The target was transcription elongation factor 1 homolog, from Ecdysozoa.

Target sequence: MGRRKSKRKGAPRKKNIQPLPILFDCPFCNHKQSCEAKLDKAKKIGRITCTVCQEFFQTHINYLTEAIDVFNDWIDACEEEN

Starting nanobody, numbered sequentially along the chain: QVQLVESGGGPVEAGGSLRLSCAASGRTSDIIAFAWFRQAPGKEREFLSVLWWDFGDTSIADSVKGRFTMSRDPAKITVYLQMNGLKPEDTAVYYCAAVRTGLGSSAAKPGSYDDWGQGTQVTVSS

Co-folded model of the target and the binder:
């Protein structure tokens, strides 16, 4: 009874060479994982852009902001403009 | 108000190079991005490139990828379009544009941009 798989799942606590990009499905052109958020916490600016249709959003952020927050703010801003 | 002034256009031989400049003045602190577009006679404006000002990164349209490069000089609030390997089909009026609103607009659409320059003519002869 080997348990090598469970060991590997728990090992890399302290990686990381570089952060993996967090990608979102584009709500405008429906391409999967085409939207990348970039955050500059020193400048307090977040931007999300679809690499297919070039829809974009830029907003102010704070040190607690994560990529999903920028995405959700984008969606909320689009709905409020309706 | 933001004013955009393009320069550097003119006649050029096929295979040649030009560098266009776009200097911004006025209330430039709100600018999110600059873009280059071009319009050939009888055609719609075509997106070429965008530079996101605070991040410094760019995107280039596939039609000119490998030949055109966008860059900036932050001290002069100026962006550039370096055009290499020019072809007769690159003949057009080239426009600089800027966007100041961050709401979900396509960077590739002319309607997304708040400010426009007057354009500079590029003419590529064979």
């Amino acid at each position: 009874m080997g348990r090598r798989k469970s060991k590997r799942k728990g090992a890399p606590r302290k990686k990381n060479i570089q952060p993996l990009p967090i990608l979102f499905d584009c709500p405008f052109c429906n391409h999967k994982q085409s939207c990348e958020a970039k955050l500059d916490k020193a400048k307090k600016i977040g931007r999300i852009t679809c690499t297919v249709c070039q829809e974009f959003f830029q907003t102010h952020i704070n040190y607690l902001t994560e990529a999903i927050d920028v995405f959700n703010d984008w969606i909320d801003a689009c709905e409020e403009e309706n | 108000q933001v004013q955009l002034v393009e320069s550097g256009g003119g006649p050029v031989e096929a295979g040649g190079s030009l560098r266009l400049s776009c200097a911004a003045s006025g209330r430039t602190s709100d600018i999110i991005a600059f873009a280059w577009f071009r319009q050939a006679p009888g055609k719609e404006r075509e997106f070429l490139s965008v530079l996101w000002w605070d991040f410094g990164d760019t995107s280039i349209a596939d039609s000119v990828k490998g030949r055109f490069t966008m860059s900036r000089d932050p001290a002069k609030i100026t962006v550039y379009l370096q055009m290499n390997g020019l072809k007769p089909e690159d003949t057009a009026v080239y426009y600089c544009a800027a966007v100041r609103t961050g709401l979900g607009s396509s960077a590739a659409k002319p309607g997304s941009y708040d400010d426009w320059g007057q354009g500079t003519q590029v003419t590529v002869s064979s």

All structures and binding outcomes below are computational predictions, not measurements.

## Candidate 1: W52T+G102P

Benchmarked against the starting design, W52T+G102P ranked higher for predicted binding. In CDR2, W52 had rested against target R47 and T49; the smaller threonine hydrogen-bonded to R47 and reached target F56. In CDR3, proline exchanged the glycine's backbone hydrogen bond with target Q58 for packing against target F57.

The pose shifted, bringing binder A33 and V50 onto target F56 and letting binder D54 hydrogen-bond to target Q58, while binder S105 lost its hold on F56. This comparison could not separate the two mutations, and both entered the running best.

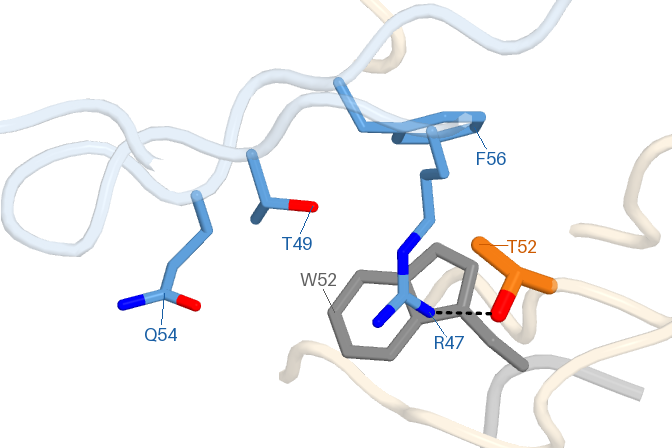
W52T is shown with the old side chain in gray, the new in orange, and target R47, T49, Q54 and F56 in blue. Only one of the repeated predictions is pictured each time, with dashes for its possible hydrogen bonds; only those that persist from model to model count as bonds in the text.

## Candidate 2: L103V

The L103V variant showed sharply reduced predicted binding and was discarded. The CDR3 leucine had lain against target F56. Valine is shorter and branches nearer the backbone, so it may have failed to reach the ring, although no reliable pose emerged to confirm this.

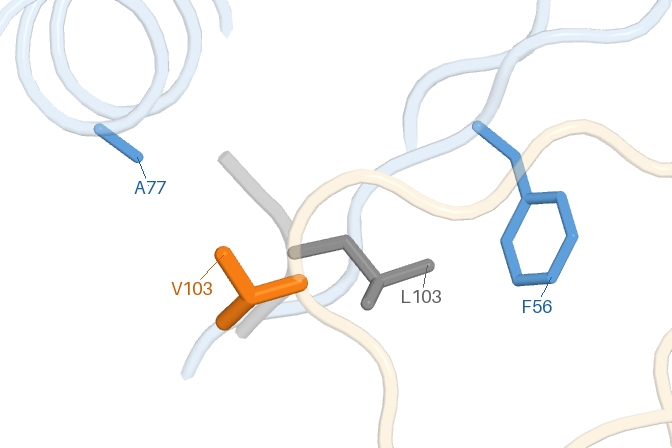
L103V is shown with target F56 and A77.

## Candidate 3: D54M+S106I

Incorporating D54M+S106I was predicted to reduce affinity greatly. Binder D54 had touched target I45 and hydrogen-bonded to Q58, while binder S106 had hydrogen-bonded to target E55. The hydrophobic replacements presumably forfeited these polar interactions, but the complex was too uncertain to interpret, and neither mutation was tested alone or kept.

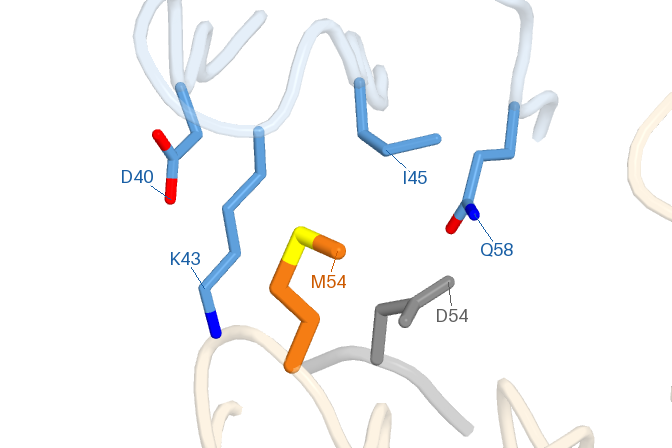
D54M is shown with target D40, K43, I45 and Q58.

## Candidate 4: G104S

Against the running best, G104S ranked far lower for predicted binding and was rejected. This CDR3 glycine only grazed target F28, A77, C78 and E81. The variant could not be placed with confidence; possibly the loop needed a backbone conformation, or a close approach, that glycine accommodates best.

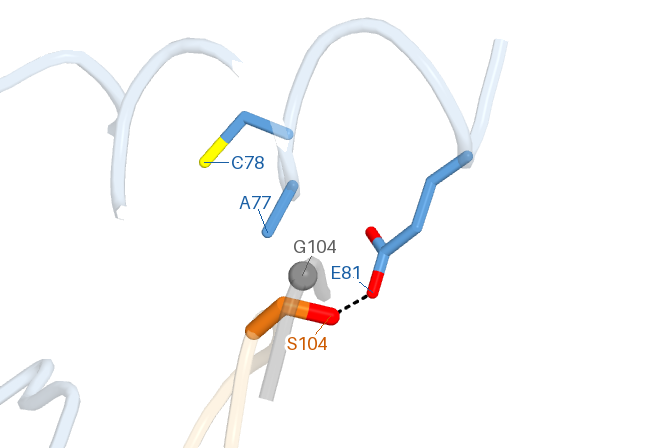
G104S is shown with target A77, C78 and E81.

## Candidate 5: F55Y

The F55Y variant showed much weaker modelled binding, with no dependable pose. In CDR2, F55 had sat against target I45 and R47. Tyrosine adds only a hydroxyl, which may have been crowded or buried without a partner on this strand surface. Phenylalanine was retained.

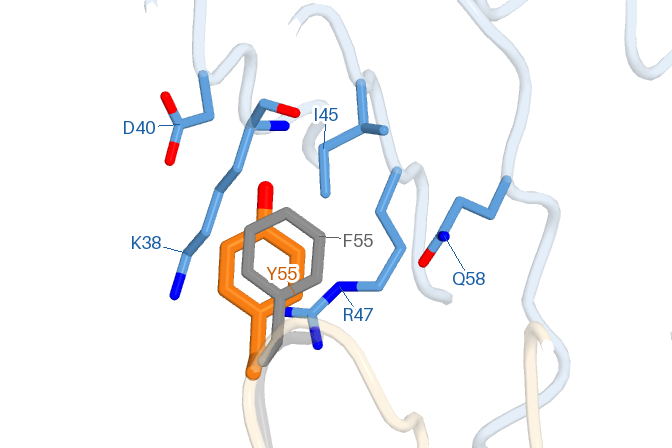
F55Y is laid onto the earlier design's pose, with target K38, D40, I45, R47 and Q58.

## Candidate 6: S105T+S106Y

Introducing S105T+S106Y was expected to lower affinity substantially. Binder S105 had only brushed target F28, E55 and E81, whereas binder S106 had hydrogen-bonded to E55. As with the earlier isoleucine, bulk at position 106 may have disrupted that bond. Both substitutions came with a second mutation and no trustworthy structure, however, so the inference remained tentative. The pair was dropped.

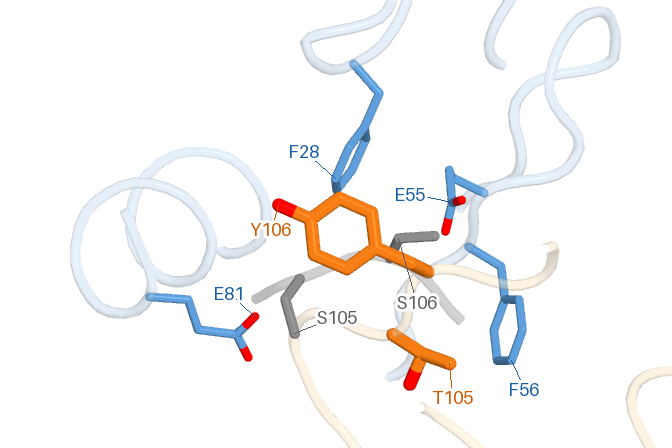
S105T and S106Y are shown with target F28, E55, F56 and E81.

## Candidate 7: I32E+G104Q

Compared with the running best, I32E+G104Q ranked far lower for computed binding and was set aside. In CDR1, I32 had contacted target Q58, and glutamate put a charge in place of that nonpolar surface. Glutamine added bulk where binder G104 skirted the target helix. No credible pose was obtained; the result agreed with a need for glycine at 104, though either mutation could have been responsible.

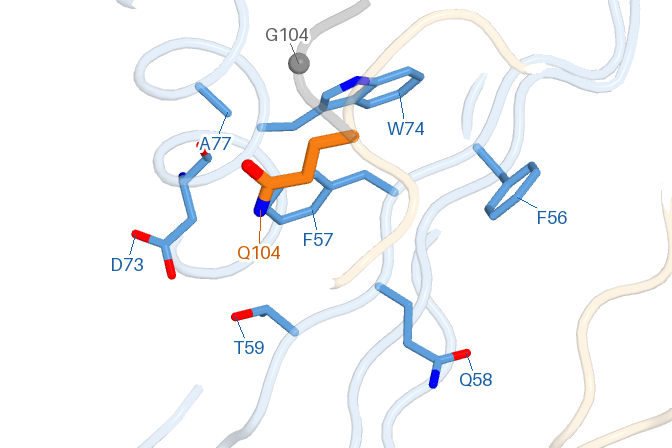
G104Q is laid onto the earlier design's pose, with target residues including F56, F57, W74 and A77.

## Candidate 8: S59W

The S59W variant showed improved predicted binding to the target. The CDR2 serine had contacted target Q54, and tryptophan kept that contact while extending to target E55. Its broad indole ring probably covered more of this loop, whose polar side chains also offer methylene groups for packing. S59W joined W52T+G102P in the running best.

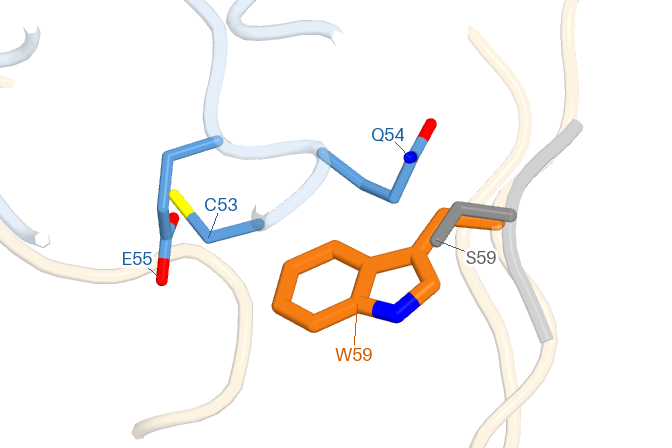
S59W is shown with target C53, Q54 and E55.

## Candidate 9: W59Y+A107D

Incorporating W59Y+A107D was predicted to weaken affinity severely, and left the binding mode unresolved. Tyrosine offered a smaller ring to target Q54 and E55. Binder A107 had made a backbone hydrogen bond to target E55 and nestled against F56, so aspartate would have placed negative charge beside both an acid and a hydrophobic ring. That mismatch was plausible but not isolated, and neither mutation was kept.

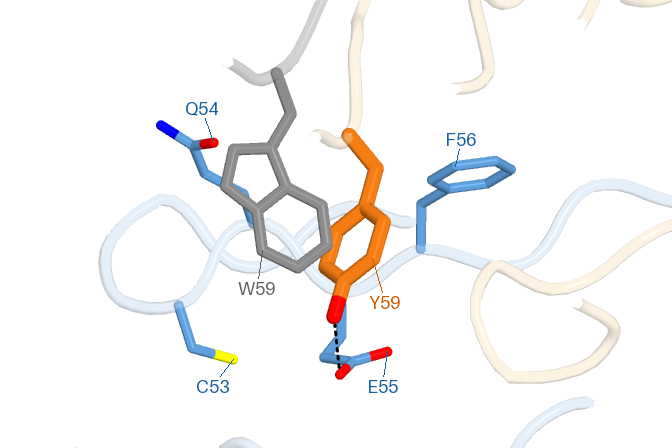
W59Y is shown with target C53, Q54, E55 and F56.

## Candidate 10: T52W+F55L

Benchmarked against the running best, T52W+F55L ranked lower for predicted binding and was not adopted. The restored tryptophan added target T49 to its neighbours R47 and F56, while leucine met target K38 and D40 in place of I45 and R47. The binder repositioned, and its D54 gained a backbone hydrogen bond to target K43 and a salt bridge with target R47. These gains apparently did not offset the losses, which included binder A33 and V50 leaving target F56 and binder D54 releasing target Q58.

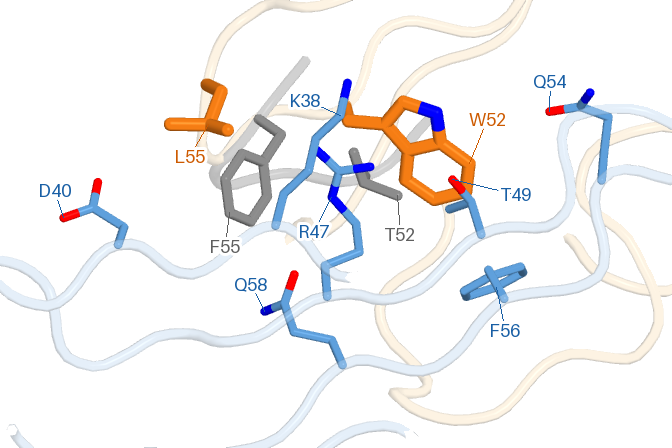
T52W and F55L are shown with target residues including K38, D40, R47, T49 and F56.

## Candidate 11: V50I

The V50I variant showed greatly reduced computed binding, and valine was retained. Isoleucine at this CDR2 position still touched target F56, but binder A107 lost its contact with that ring, and binder P102 lost one with target T59. The extra carbon may have crowded a closely fitted site and displaced CDR3.

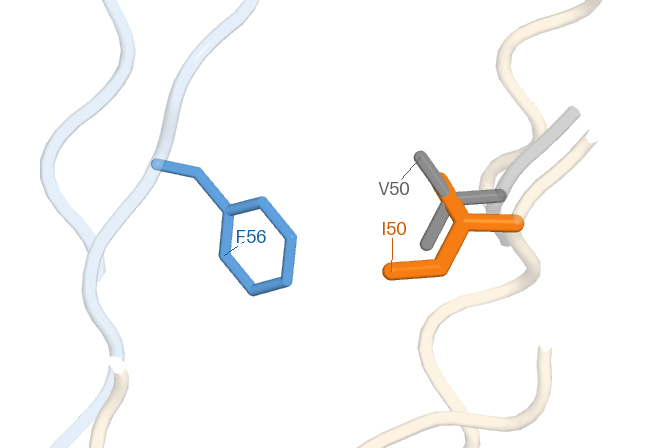
V50I is shown with target F56.

## Candidate 12: T52W

Introducing T52W alone was expected to reduce affinity. Tryptophan again added target T49 to the R47 and F56 contacts, and the pose moved. Binder D54 gained a backbone hydrogen bond to target K43 but lost its bond to Q58; binder F55 reached target K38 and L39, while binder A33 and V50 left target F56. This single reversion supported keeping threonine, probably because a small residue let its neighbours close around that ring.

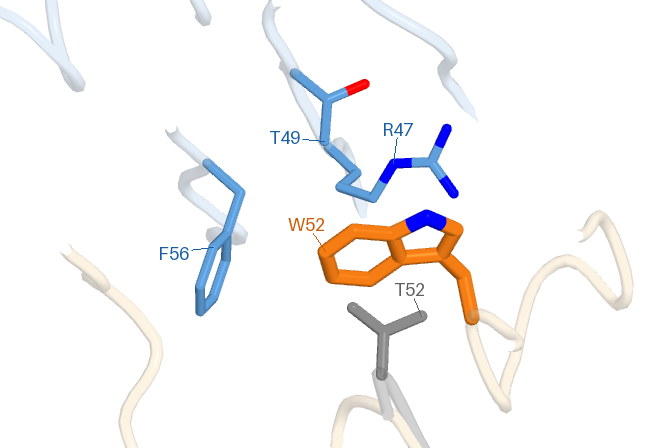
T52W is shown with target R47, T49 and F56.

## Candidate 13: D30S+T52W

Relative to the running best, D30S+T52W ranked lower for modelled binding and was discarded. CDR1 position 30 made no persistent target contact as either residue. Tryptophan, like threonine, contacted target R47 and F56, but the pose shifted and again drew binder A33 and V50 away from F56. The resemblance to T52W alone suggested that D30S contributed little.

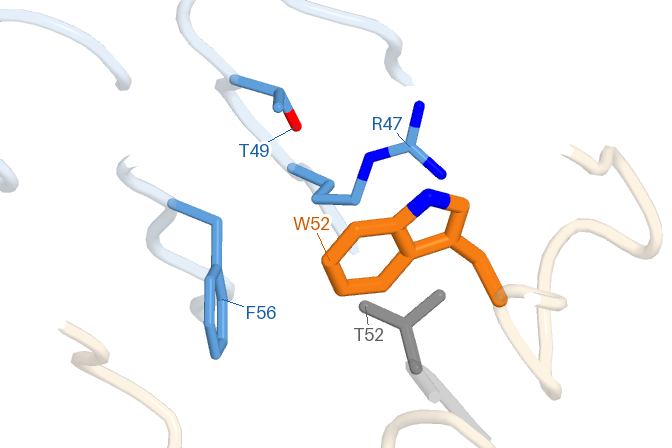
The T52W mutation of this pair is shown with target R47, T49 and F56.

## Candidate 14: S105D

The S105D variant showed improved predicted binding. Where the CDR3 serine had lightly touched target F28, E55 and E81, aspartate sat close to the negatively charged E81, a normally unfavorable pairing that did not explain the gain.

The benefit may have arisen elsewhere: binder framework residue F47 met target Q54, binder F55 reached target K38, and binder W59 hydrogen-bonded to the backbone of target C53. In exchange, binder T52 and D57 lost packing against target R47, and binder D54 lost its bond to target Q58. S105D was carried into the running best.

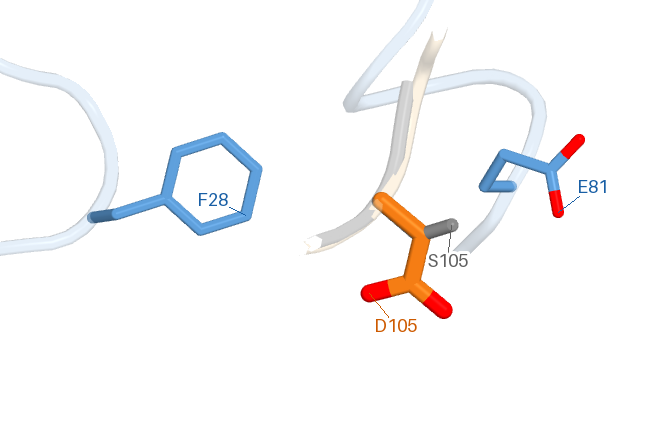
S105D is shown with target F28 and E81.

## Candidate 15: V99I

Incorporating V99I was predicted to reduce affinity. The CDR3 valine had no stable target contact, and isoleucine only just reached target F56. Meanwhile, binder L103 left that ring, and the recent contacts of binder F47 and W59 with target Q54 and C53 disappeared. As at position 50, added bulk near target F56 seemed to disturb its surroundings, and valine stayed.

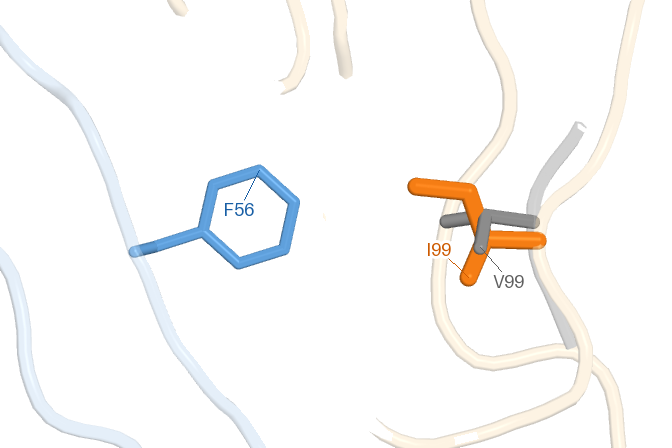
V99I is shown with target F56.

## Candidate 16: F55Y

Benchmarked against the running best, which now carried W59 and D105, F55Y ranked far lower for predicted binding and was rejected. Binder F55 had by this stage spanned target K38, D40, I45 and R47. Tyrosine again gave no reliable pose, suggesting that its hydroxyl was poorly accommodated in both backgrounds despite the nearby polar groups.

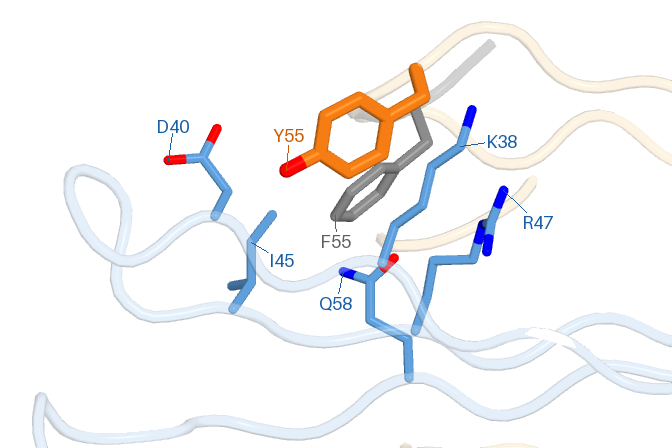
F55Y is superimposed on the earlier design's pose, with target K38, D40, I45, R47 and Q58.

## Candidate 17: T52W+V99I

The T52W+V99I variant showed strongly reduced modelled binding and was not kept. Threonine had contacted only target F56, whereas tryptophan also reached R47 and T49, and the new isoleucine settled against F56. In the altered pose, however, binder A33 and V50 lost target F56, and binder F47 lost target Q54. Each mutation had been unfavorable alone, and their penalties appeared to accumulate.

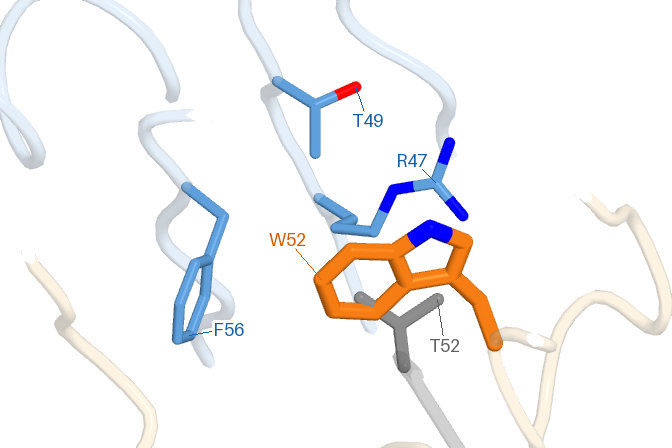
T52W is shown beside target R47, T49 and F56.

## The final design and the target's preferences

The overall best design was candidate 14, which carried W52T+S59W+G102P+S105D. It ranked far above the starting nanobody for predicted binding, and its interface was modelled with confidence.

Final sequence: QVQLVESGGGPVEAGGSLRLSCAASGRTSDIIAFAWFRQAPGKEREFLSVLTWDFGDTWIADSVKGRFTMSRDPAKITVYLQMNGLKPEDTAVYYCAAVRTPLGDSAAKPGSYDDWGQGTQVTVSS

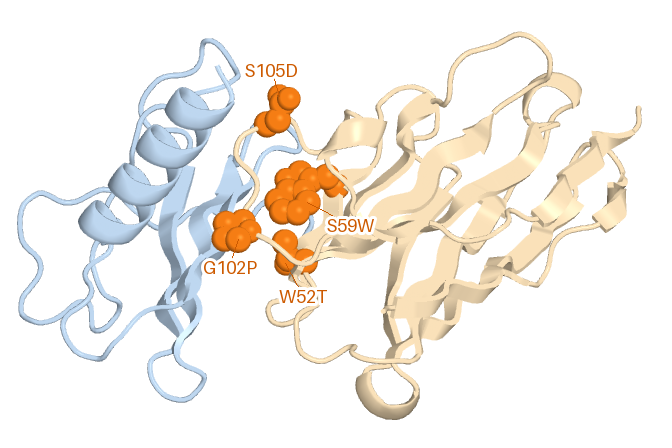
The whole final complex is shown with the target in pale blue, the binder in pale orange, and side chains that differ from the start as orange spheres.

The predictions favored a binder that enclosed target F56 with closely fitted, non-aromatic side chains: A33, V50, T52, L103 and A107. Beside these, binder P102 lay against target F57, although its contribution was never isolated. Aromatic residues were preferred on the flanks, with phenylalanine at binder position 55 across target K38, D40, I45 and R47, and tryptophan at 59 against target T49, C53 and Q54. Polar contacts completed the interface, as binder D54 and D57 formed salt bridges with target K43 and R47, respectively, and binder S106 hydrogen-bonded to target E55. Aspartate was also favored at binder position 105, for reasons its own contacts left unclear.

The predictions disfavored extra bulk at binder positions 50, 52 and 99, tyrosine at 55, the shorter valine at 103, and replacement of G104. Bulky residues at 106 and an acid at 107 were suspect only on the evidence of paired mutations. Around target F56, a larger side chain that kept or added contacts of its own repeatedly cost its neighbours theirs, so the predictions favored preserving the fit of the whole group.